Designing an antibody Fv against Gracilibacillus thioredoxin

The target is thiol reductase thioredoxin from Gracilibacillus. The site spans two helical stretches and a neighboring strand and loop, mixing nonpolar and charged side chains.

Target sequence: MKLMLLKTKACPKCEVVYRFLSQMDVPFQVIDLVDQQEMAESYKVMSVPTTILLDNLNRELNRCIGVNPMELEEMVHIMKKGEESHV

Starting design: VH: EVQLVESGGSVVQPGRALRLSCAASGIASKRKQEYWVRQAPGKGLEWLGVIGRRSGLRYYADSVKGRFTISRDNSKNTLYLQMNSLRIEDTAVYYCAKTDPEQSDNGFGMNVWGQGTTVTVSS VL: QSVLTQPRSVSGSPGQSVTISCTGTSSVLSFPFLLSWYQQHPGKAPKFMIYDVSIRPSGVPDRFSGSKSGNTASLIISGLQAEDEADYYCSSYDPMSRYVFGGGTQLTVL

In silico complex, binder last:
């Protein structure tokens, strides 16, 4: 599974989510939508921050729009549980 | 337009168990986090716990951890609170609550509440 | 150990402005956009009044506003009306306790 944070620069809410995910001991990819504008269209991202959980085939499993720590924790839990049951 | 209705509150003796239900109806039946909150007579609001929509991940307040269990029946669109080993201090009005994205822009908080159900624990 | 501290009571006369404070610990401050306010009239469920520090849900009068400075959030009620007499709770996220409420503030009008 992959966890992606879609953000822009000069985004205070994005920095809150970045800091939160950095504390969760899980790998995540940061996508700057100015640098990779196609990602907003591909994933239908209409606001930042948006955090997306993808399966191994890059299909969306879940997303968190904005700052929601319990929803982010749920996504991280799904990712860690899937890693534990991976054989 | 989303409505929550709690039921199952009653008068019970200490040490007994009780199950509360929270039925949801309305357009936004797709739920994110779902919560239980209680309020003892003349006291403030106390968050009791949450269940995650997708993972079933549950968190509980220390005051009820190990005694209370949150569960959900998606086929009935119903949230449950199983309360075991009830104590006199568990006497309260119990609310279910949730976050409805249509009533709250991507914000964090409990924007939908039920009317509450009363639990009285007395000998 | 996360705690949200509110004054026990505040009062004001009709037409005045009042401020209800909510002071958090450093752990709560890690999430500066996760502060909400609830209004509760006697015998009623709480009503969601402010989220993300300062944003009003649809249907909340604009005389209710929110702000934050340092460790303290404020609910400001201008043009105070009799129906504003209620209990007010702040709430936020704490990494250890998850969701926390302040102790509540009783607002008396006149």
């Amino acid at each position: 599974m992959k966890l992606m944070l879609l953000k822009t620069k000069a985004c205070p809410k994005c920095e809150v989510v970045y800091r939160f995910l950095s504390q969760m001991d899980v790998p995540f990819q940061v996508i700057d939508l100015v640098d990779q504008q196609e990602m907003a269209e591909s994933y239908k991202v209409m606001s930042v921050p948006t955090t997306i959980l993808l399966d191994n085939l890059n299909r969306e499993l879940n997303r968190c729009i904005g700052v929601n720590p319990m929803e982010l924790e749920e996504m991280v839990h799904i990712m860690k549980k899937g890693e534990e049951s991976h054989v | 337009e989303v409505q929550l209705v709690e039921s199952g509150g009653s008068v019970v003796q200490p040490g007994r168990a009780l199950r509360l239900s929270c039925a949801a109806s309305g357009i936004a039946s797709k739920r994110k986090q779902e919560y239980w909150v209680r309020q003892a007579p003349g006291k403030g609001l106390e968050w009791l716990g949450v269940i995650g929509r997708r993972s079933g991940l549950r968190y509980y307040a220390d005051s009820v951890k190990g005694r209370f269990t949150i569960s959900r029946d998606n086929s009935k669109n119903t949230l449950y609170l199983q309360m075991n080993s009830l104590r006199i201090e568990d006497t309260a009005v119990y609310y279910c609550a949730k976050t409805d994205p249509e009533q709250s822009d991507n914000g964090f908080g409990m924007n939908v509440w039920g009317q509450g159900t009363t639990v009285t624990v007395s000998s | 150990q996360s705690v949200l501290t509110q004054p026990r009571s505040v009062s004001g006369s009709p037409g005045q402005s009042v401020t209800i404070s909510c002071t958090g610990t450093s752990s709560v401050l890690s999430f500066p956009f996760l502060l909400s306010w609830y209004q509760q009239h006697p015998g009623k469920a709480p009503k969601f009044m402010i989220y993300d520090v300062s944003i009003r849900p649809s249907g909340v009068p604009d005389r209710f506003s929110g702000s934050k400075s340092g460790n303290t959030a404020s609910l400001i009620i201008s043009g105070l009306q009799a129906e504003d007499e209620a209990d007010y709770y702040c709430s936020s996220y704490d990494p250890m306790s998850r969701y926390v409420f302040g102790g509540g503030t009783q607002l008396t009008v006149l």

All structures and outcomes here are computed, and none has been tested experimentally. H: and L: mark the binder's heavy and light chains, each numbered sequentially; unprefixed residues belong to the target. Each trial modifies the working design, the best so far, and replacements carry forward only where stated.

The first trial combines H:G52S, H:R54L and H:E102D. In CDR-H2, H:G52 grazes E74 and H:R54 rests against N62; H:E102 has no steady contact. The model reports essentially unaltered binding. The serine hydrogen-bonds to E74 and the leucine adds E74 and I78, but losing the H:Y59 hydrogen bond to E73 may offset this.

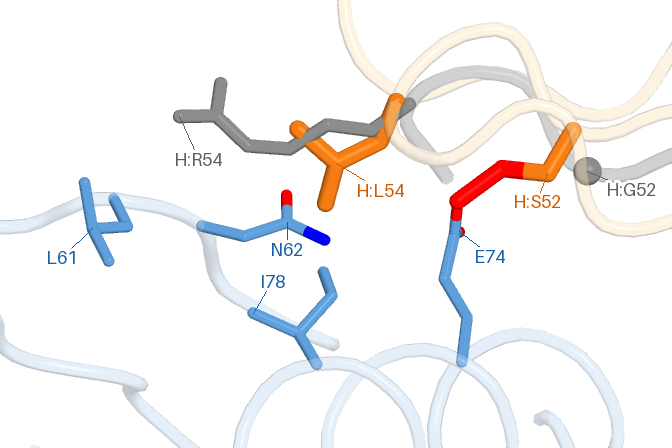
H:R54L and H:G52S near N62, E74 and I78, with old side chains gray, new ones orange and target residues blue. These views use one predicted model apiece and draw its polar contacts as dashes; only those that persist from model to model count as bonds in the text.

Trial 2 makes H:S104I in CDR-H3 and L:S97N in CDR-L3, where neither serine holds a contact. Predicted affinity stays about as it is. The isoleucine only brushes K13, and the pose shifts, trading some contacts for others.

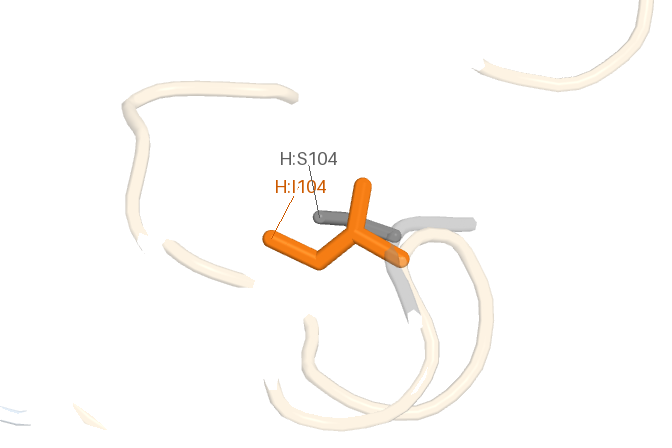
H:S104I, with the old binder laid onto the new pose and no target residue close enough to draw.

Trial 3 makes L:F33I, L:L34G and L:Y93I. In CDR-L1, L:F33 covers P12, K13 and V16, and L:L34 covers V67 and P69; L:Y93 lies on P69 and M70 and hydrogen-bonds to E73. Predicted binding trails the working design badly. The model cannot place the variant reliably, plausibly because three shrunken side chains leave too little nonpolar contact.

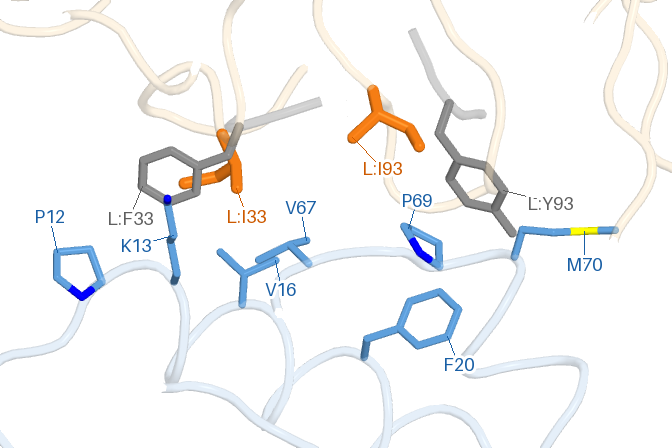
L:F33I and L:Y93I near P12, K13, V16, P69 and M70.

Trial 4 combines H:G52S, H:N106D and H:F108N. H:G52 skims E74, H:N106 touches I65, and H:F108 lies across N68, P69 and M70. The variant is predicted to engage about as strongly as the working design. The serine bonds to E74, the aspartate pairs with K13, and the asparagine bonds to the V67 backbone, perhaps compensating for the lost ring.

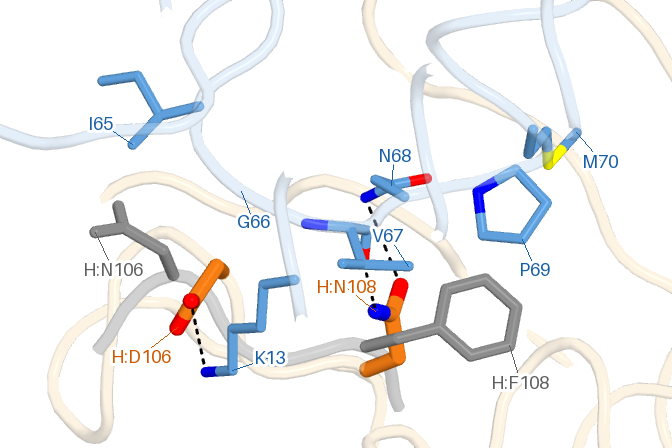
H:F108N and H:N106D near K13, I65, V67 and P69.

Trial 5 pairs H:S55V with L:P95L. H:S55 touches I78 and bonds to E74 through both side chain and backbone; L:P95 has no steady contact. Its computed binding is judged far better, and it becomes the working design. The valine keeps the backbone bond and packing, while the leucine reaches F20, Q23 and M24. H:R54 and H:G56 also gain polar contacts. Covering the nonpolar F20 and M24 is a likely benefit, though neither replacement is tested alone.

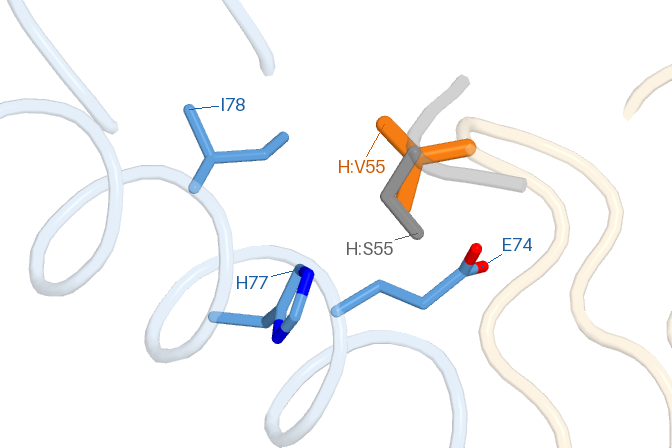
H:S55V beside E74, H77 and I78.

Trial 6 makes H:P101K and H:N106D in CDR-H3. The proline has no steady contact, and the asparagine now only grazes I65 and V67. The model gives much the same binding. Neither new charge finds a target partner, which probably explains the indifference.

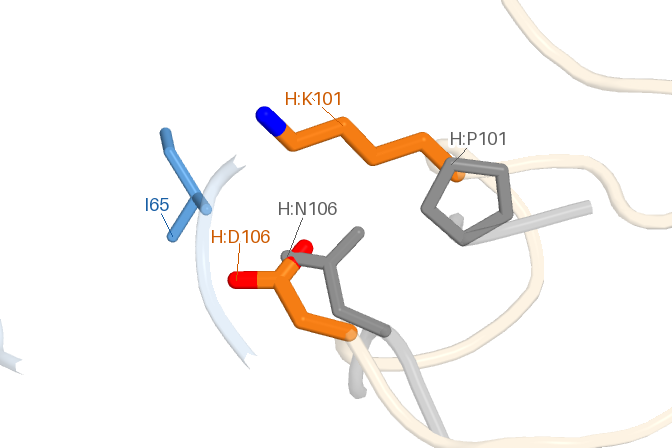
H:N106D and H:P101K near I65.

Trial 7 combines H:R31N, H:Y59G and L:D52E. H:R31 holds no contact, H:Y59 packs against M70 and E73 and bonds to the latter, and L:D52 forms a salt bridge with K13. The set weakens predicted affinity. The glutamate preserves the bridge, but glycine gives up all the tyrosine's contacts, a plausible cost.

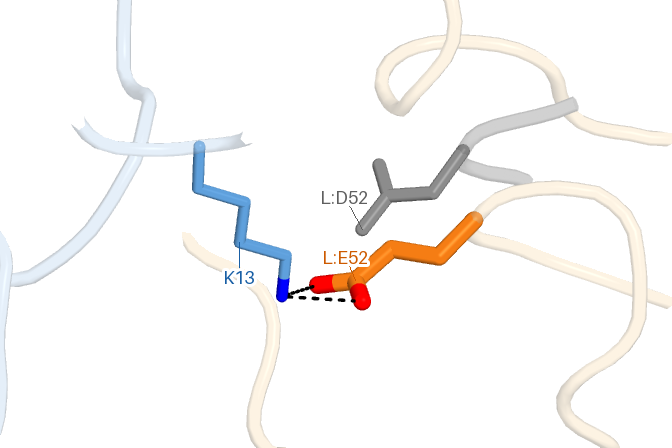
L:D52E beside K13.

Trial 8 makes L:P32S, L:L34Y and L:L95R. The old residues touch, respectively, V16; V67 and P69; and F20, Q23 and M24. Predicted binding falls far behind the working design. The tyrosine adds V16 and F20, but the serine and arginine hold no contact. A charged side chain probably suits the patch around F20 and M24 poorly.

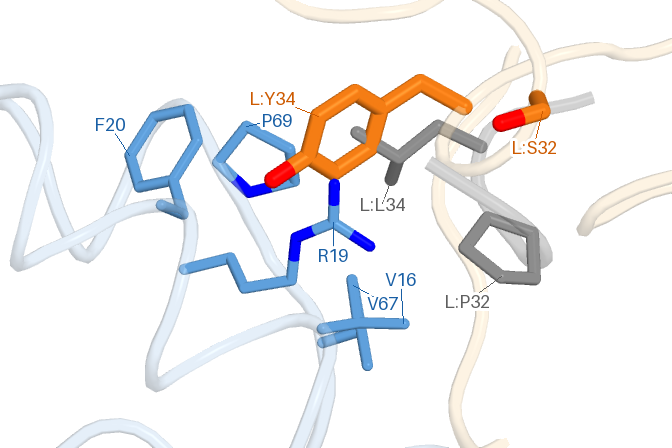
L:L34Y and L:P32S near V16, F20, V67 and P69.

Trial 9 pairs H:Q33K with L:L34R. In CDR-H1, H:Q33 bonds to N68 and touches M70, while L:L34 sits on V67 and P69. The variant is predicted to engage far less strongly. No reliable pose emerges; burying charges against these uncharged residues may be too costly.

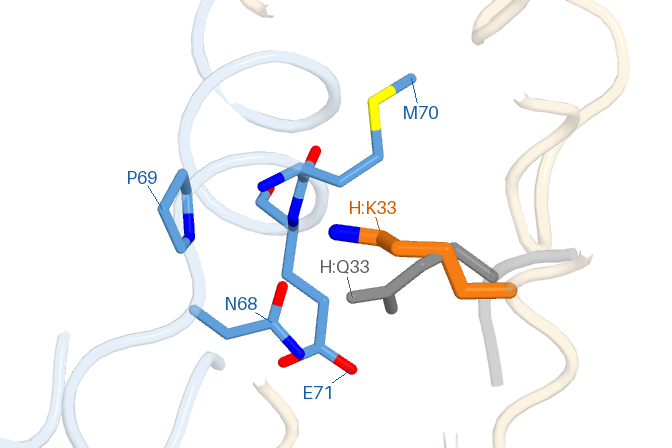
H:Q33K near N68, M70 and E71, with the variant laid onto the earlier design's pose.

Trial 10 combines H:R54G, H:N106Q and L:P32K. H:R54 bonds to N62, the R63 backbone and E74, and pairs with E71; H:N106 brushes I65 and V67; L:P32 touches V16. Computed binding is judged worse. The glycine retains only its backbone bond to E74, and the other two lose contact. Neighboring backbone bonds to E74 also disappear, suggesting a less well seated CDR-H2.

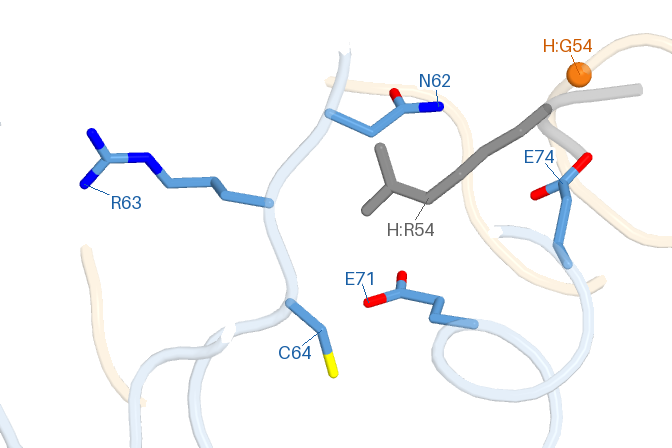
H:R54G near N62, R63, E71 and E74.

Trial 11 makes H:Y59D, L:R98A and L:Y99K. H:Y59 contacts M70 and E73, L:R98 forms a salt bridge with E73, and L:Y99 skims M70. The model reports severely impaired binding. The pose shifts, bringing the aspartate to R19 and Q23. Removing two partners of E73 while placing a like charge nearby probably unsettles the original arrangement.

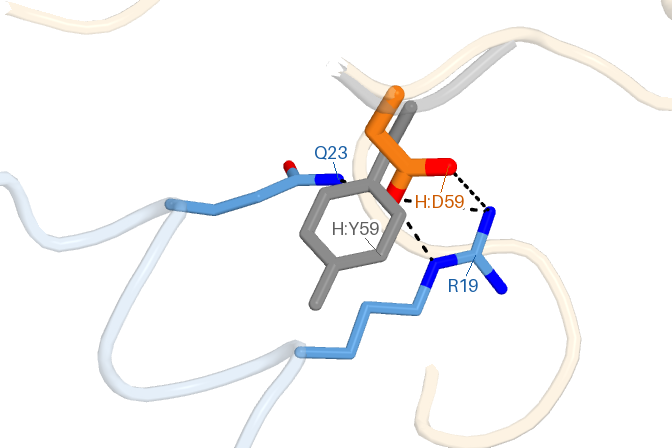
H:Y59D near R19 and Q23, with the old binder laid onto the new pose.

Trial 12 pairs L:P32T with L:F33D. Both old residues touch V16, and L:F33 also covers P12 and K13. The pair lowers predicted affinity. The threonine loses contact, and the aspartate keeps only V16, forming no bridge to K13. This surface seems to prefer nonpolar cover.

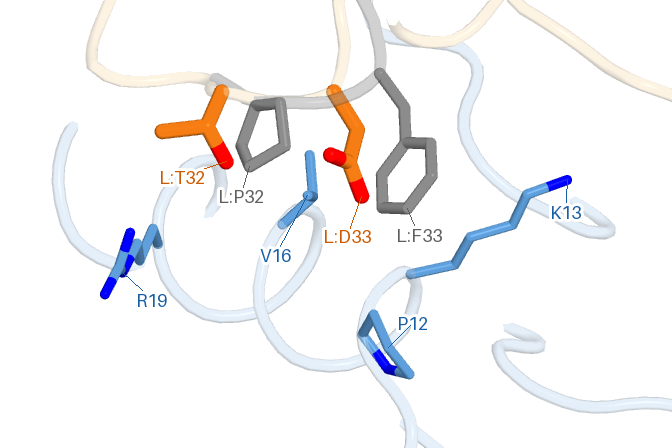
L:F33D and L:P32T near P12, K13 and V16.

Trial 13 combines H:R54L, H:S104I and L:S97N. H:R54 has its polar network with N62, R63, E71 and E74; neither serine holds a contact. Predicted binding surpasses that of the working design, and all three carry forward. The leucine packs against N62, E74 and I78 and keeps the backbone bond, while the others make no steady contact. Nonpolar packing may help, but all three appeared in neutral trials earlier, so the gain seems to depend on context.

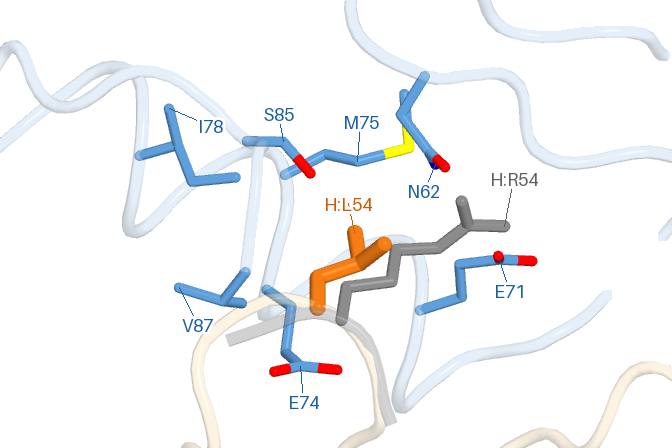
H:R54L near N62, E71, E74, M75 and I78.

Trial 14 makes L:P32F and L:F33W, where the old residues cover V16 and, for L:F33, also P12 and K13. The variant is predicted to engage about as strongly as the working design. Only the tryptophan's contact with P12 remains at these positions, so the contacts do not explain the tolerance.

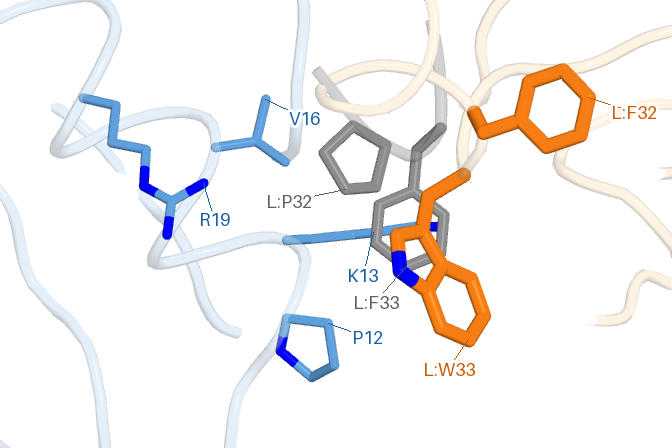
L:P32F and L:F33W near P12, K13, V16 and R19.

Trial 15 pairs H:Q33Y with H:V55R. H:Q33 contacts N68 and M70; H:V55 packs against E74 and I78, with a backbone bond to E74. Computed binding is judged worse. The tyrosine reaches E71 and bonds to E74, but the arginine keeps only I78. H:G56 and H:L57 also lose their backbone bonds to E74, a likely cost.

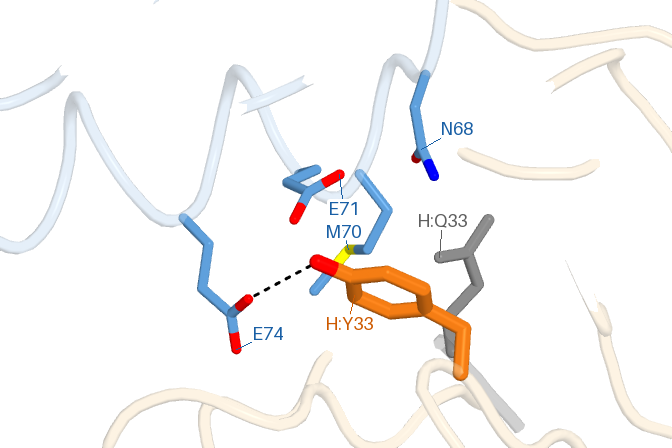
H:Q33Y near N68, M70, E71 and E74.

Trial 16 combines H:G52S, L:S30G and L:Y93S. H:G52 grazes M70 and E74, the L:S30 backbone bonds to R19, and L:Y93 contacts F20, P69 and E73. The model reports greatly impaired binding. H:S52 bonds to E74, but CDR-H2 loses backbone bonds there, and both light-chain positions lose contact. Since H:G52S was tolerated earlier, the missing tyrosine is a reasonable suspect.

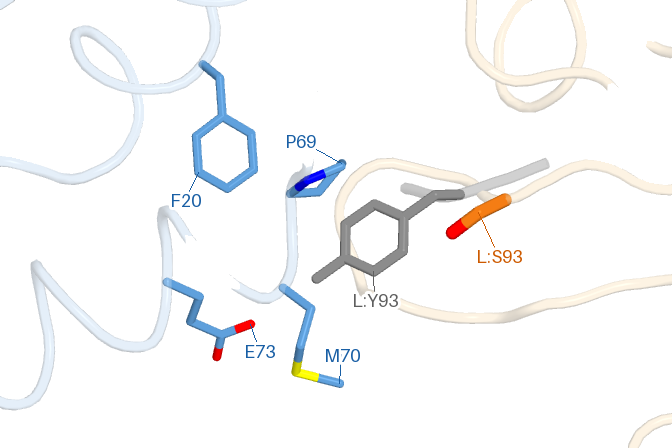
L:Y93S near F20, P69, M70 and E73.

Trial 17 makes H:Y59R, H:P101K and L:D94S. H:Y59 contacts M70 and E73; the other two have no steady contact. The set improves predicted affinity and carries forward. The arginine keeps only M70, while the lysine pairs with E71 and bonds to the I65 backbone. These links may drive the gain, although the same lysine found no partner in trial 6, in different surroundings.

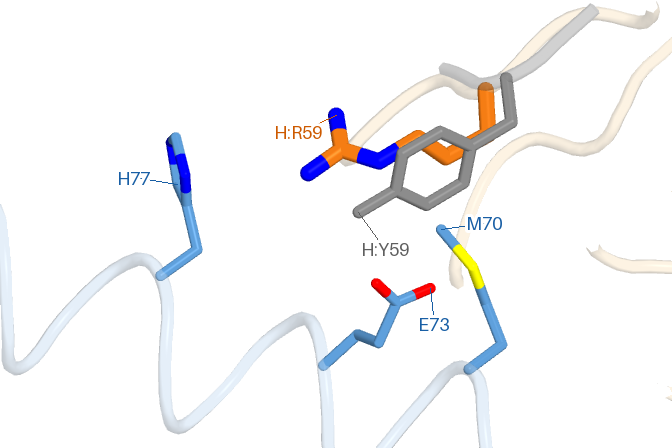
H:Y59R near M70, E73 and H77.

This variant is the best overall, with a confidently modelled interface and far better predicted binding than the start. It carries H:R54L, H:S55V, H:Y59R, H:P101K, H:S104I, L:D94S, L:P95L and L:S97N.

Final design: VH: EVQLVESGGSVVQPGRALRLSCAASGIASKRKQEYWVRQAPGKGLEWLGVIGRLVGLRRYADSVKGRFTISRDNSKNTLYLQMNSLRIEDTAVYYCAKTDKEQIDNGFGMNVWGQGTTVTVSS VL: QSVLTQPRSVSGSPGQSVTISCTGTSSVLSFPFLLSWYQQHPGKAPKFMIYDVSIRPSGVPDRFSGSKSGNTASLIISGLQAEDEADYYCSSYSLMNRYVFGGGTQLTVL

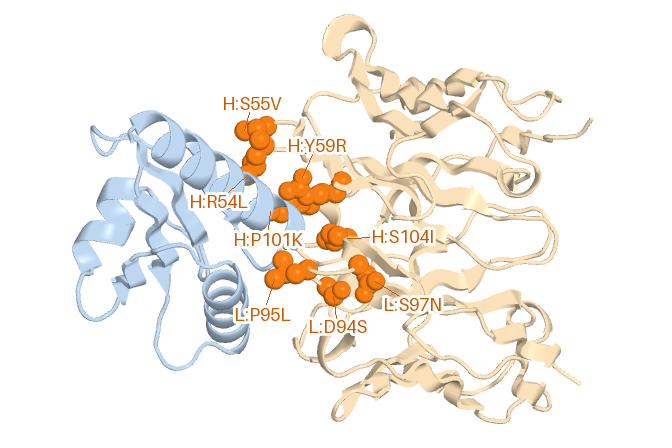
The final complex, target pale blue and binder pale orange, with side chains that differ from the start as orange spheres.

The predictions favor nonpolar cover from the light chain: aromatic rings at L:31 and L:33 along the P12 to F20 helix, leucine at L:34 on V67 and P69, tyrosine at L:93 between P69 and E73, and leucine at L:95 on F20 and M24. In the heavy chain, they favor leucine at H:54 and valine at H:55, within a loop whose backbone bonds to E74. Charges fit where they meet partners: H:R53 and H:K101 with E71, L:R98 with E73, and L:D52 with K13.

Because every trial combines replacements, the cautions are inferences. The predictions disfavor charges at L:33, L:34 and L:95, shrinking L:Y93, glycine at H:54 or H:59, stripping E73 of its partners, and disturbing the backbone bonds to E74.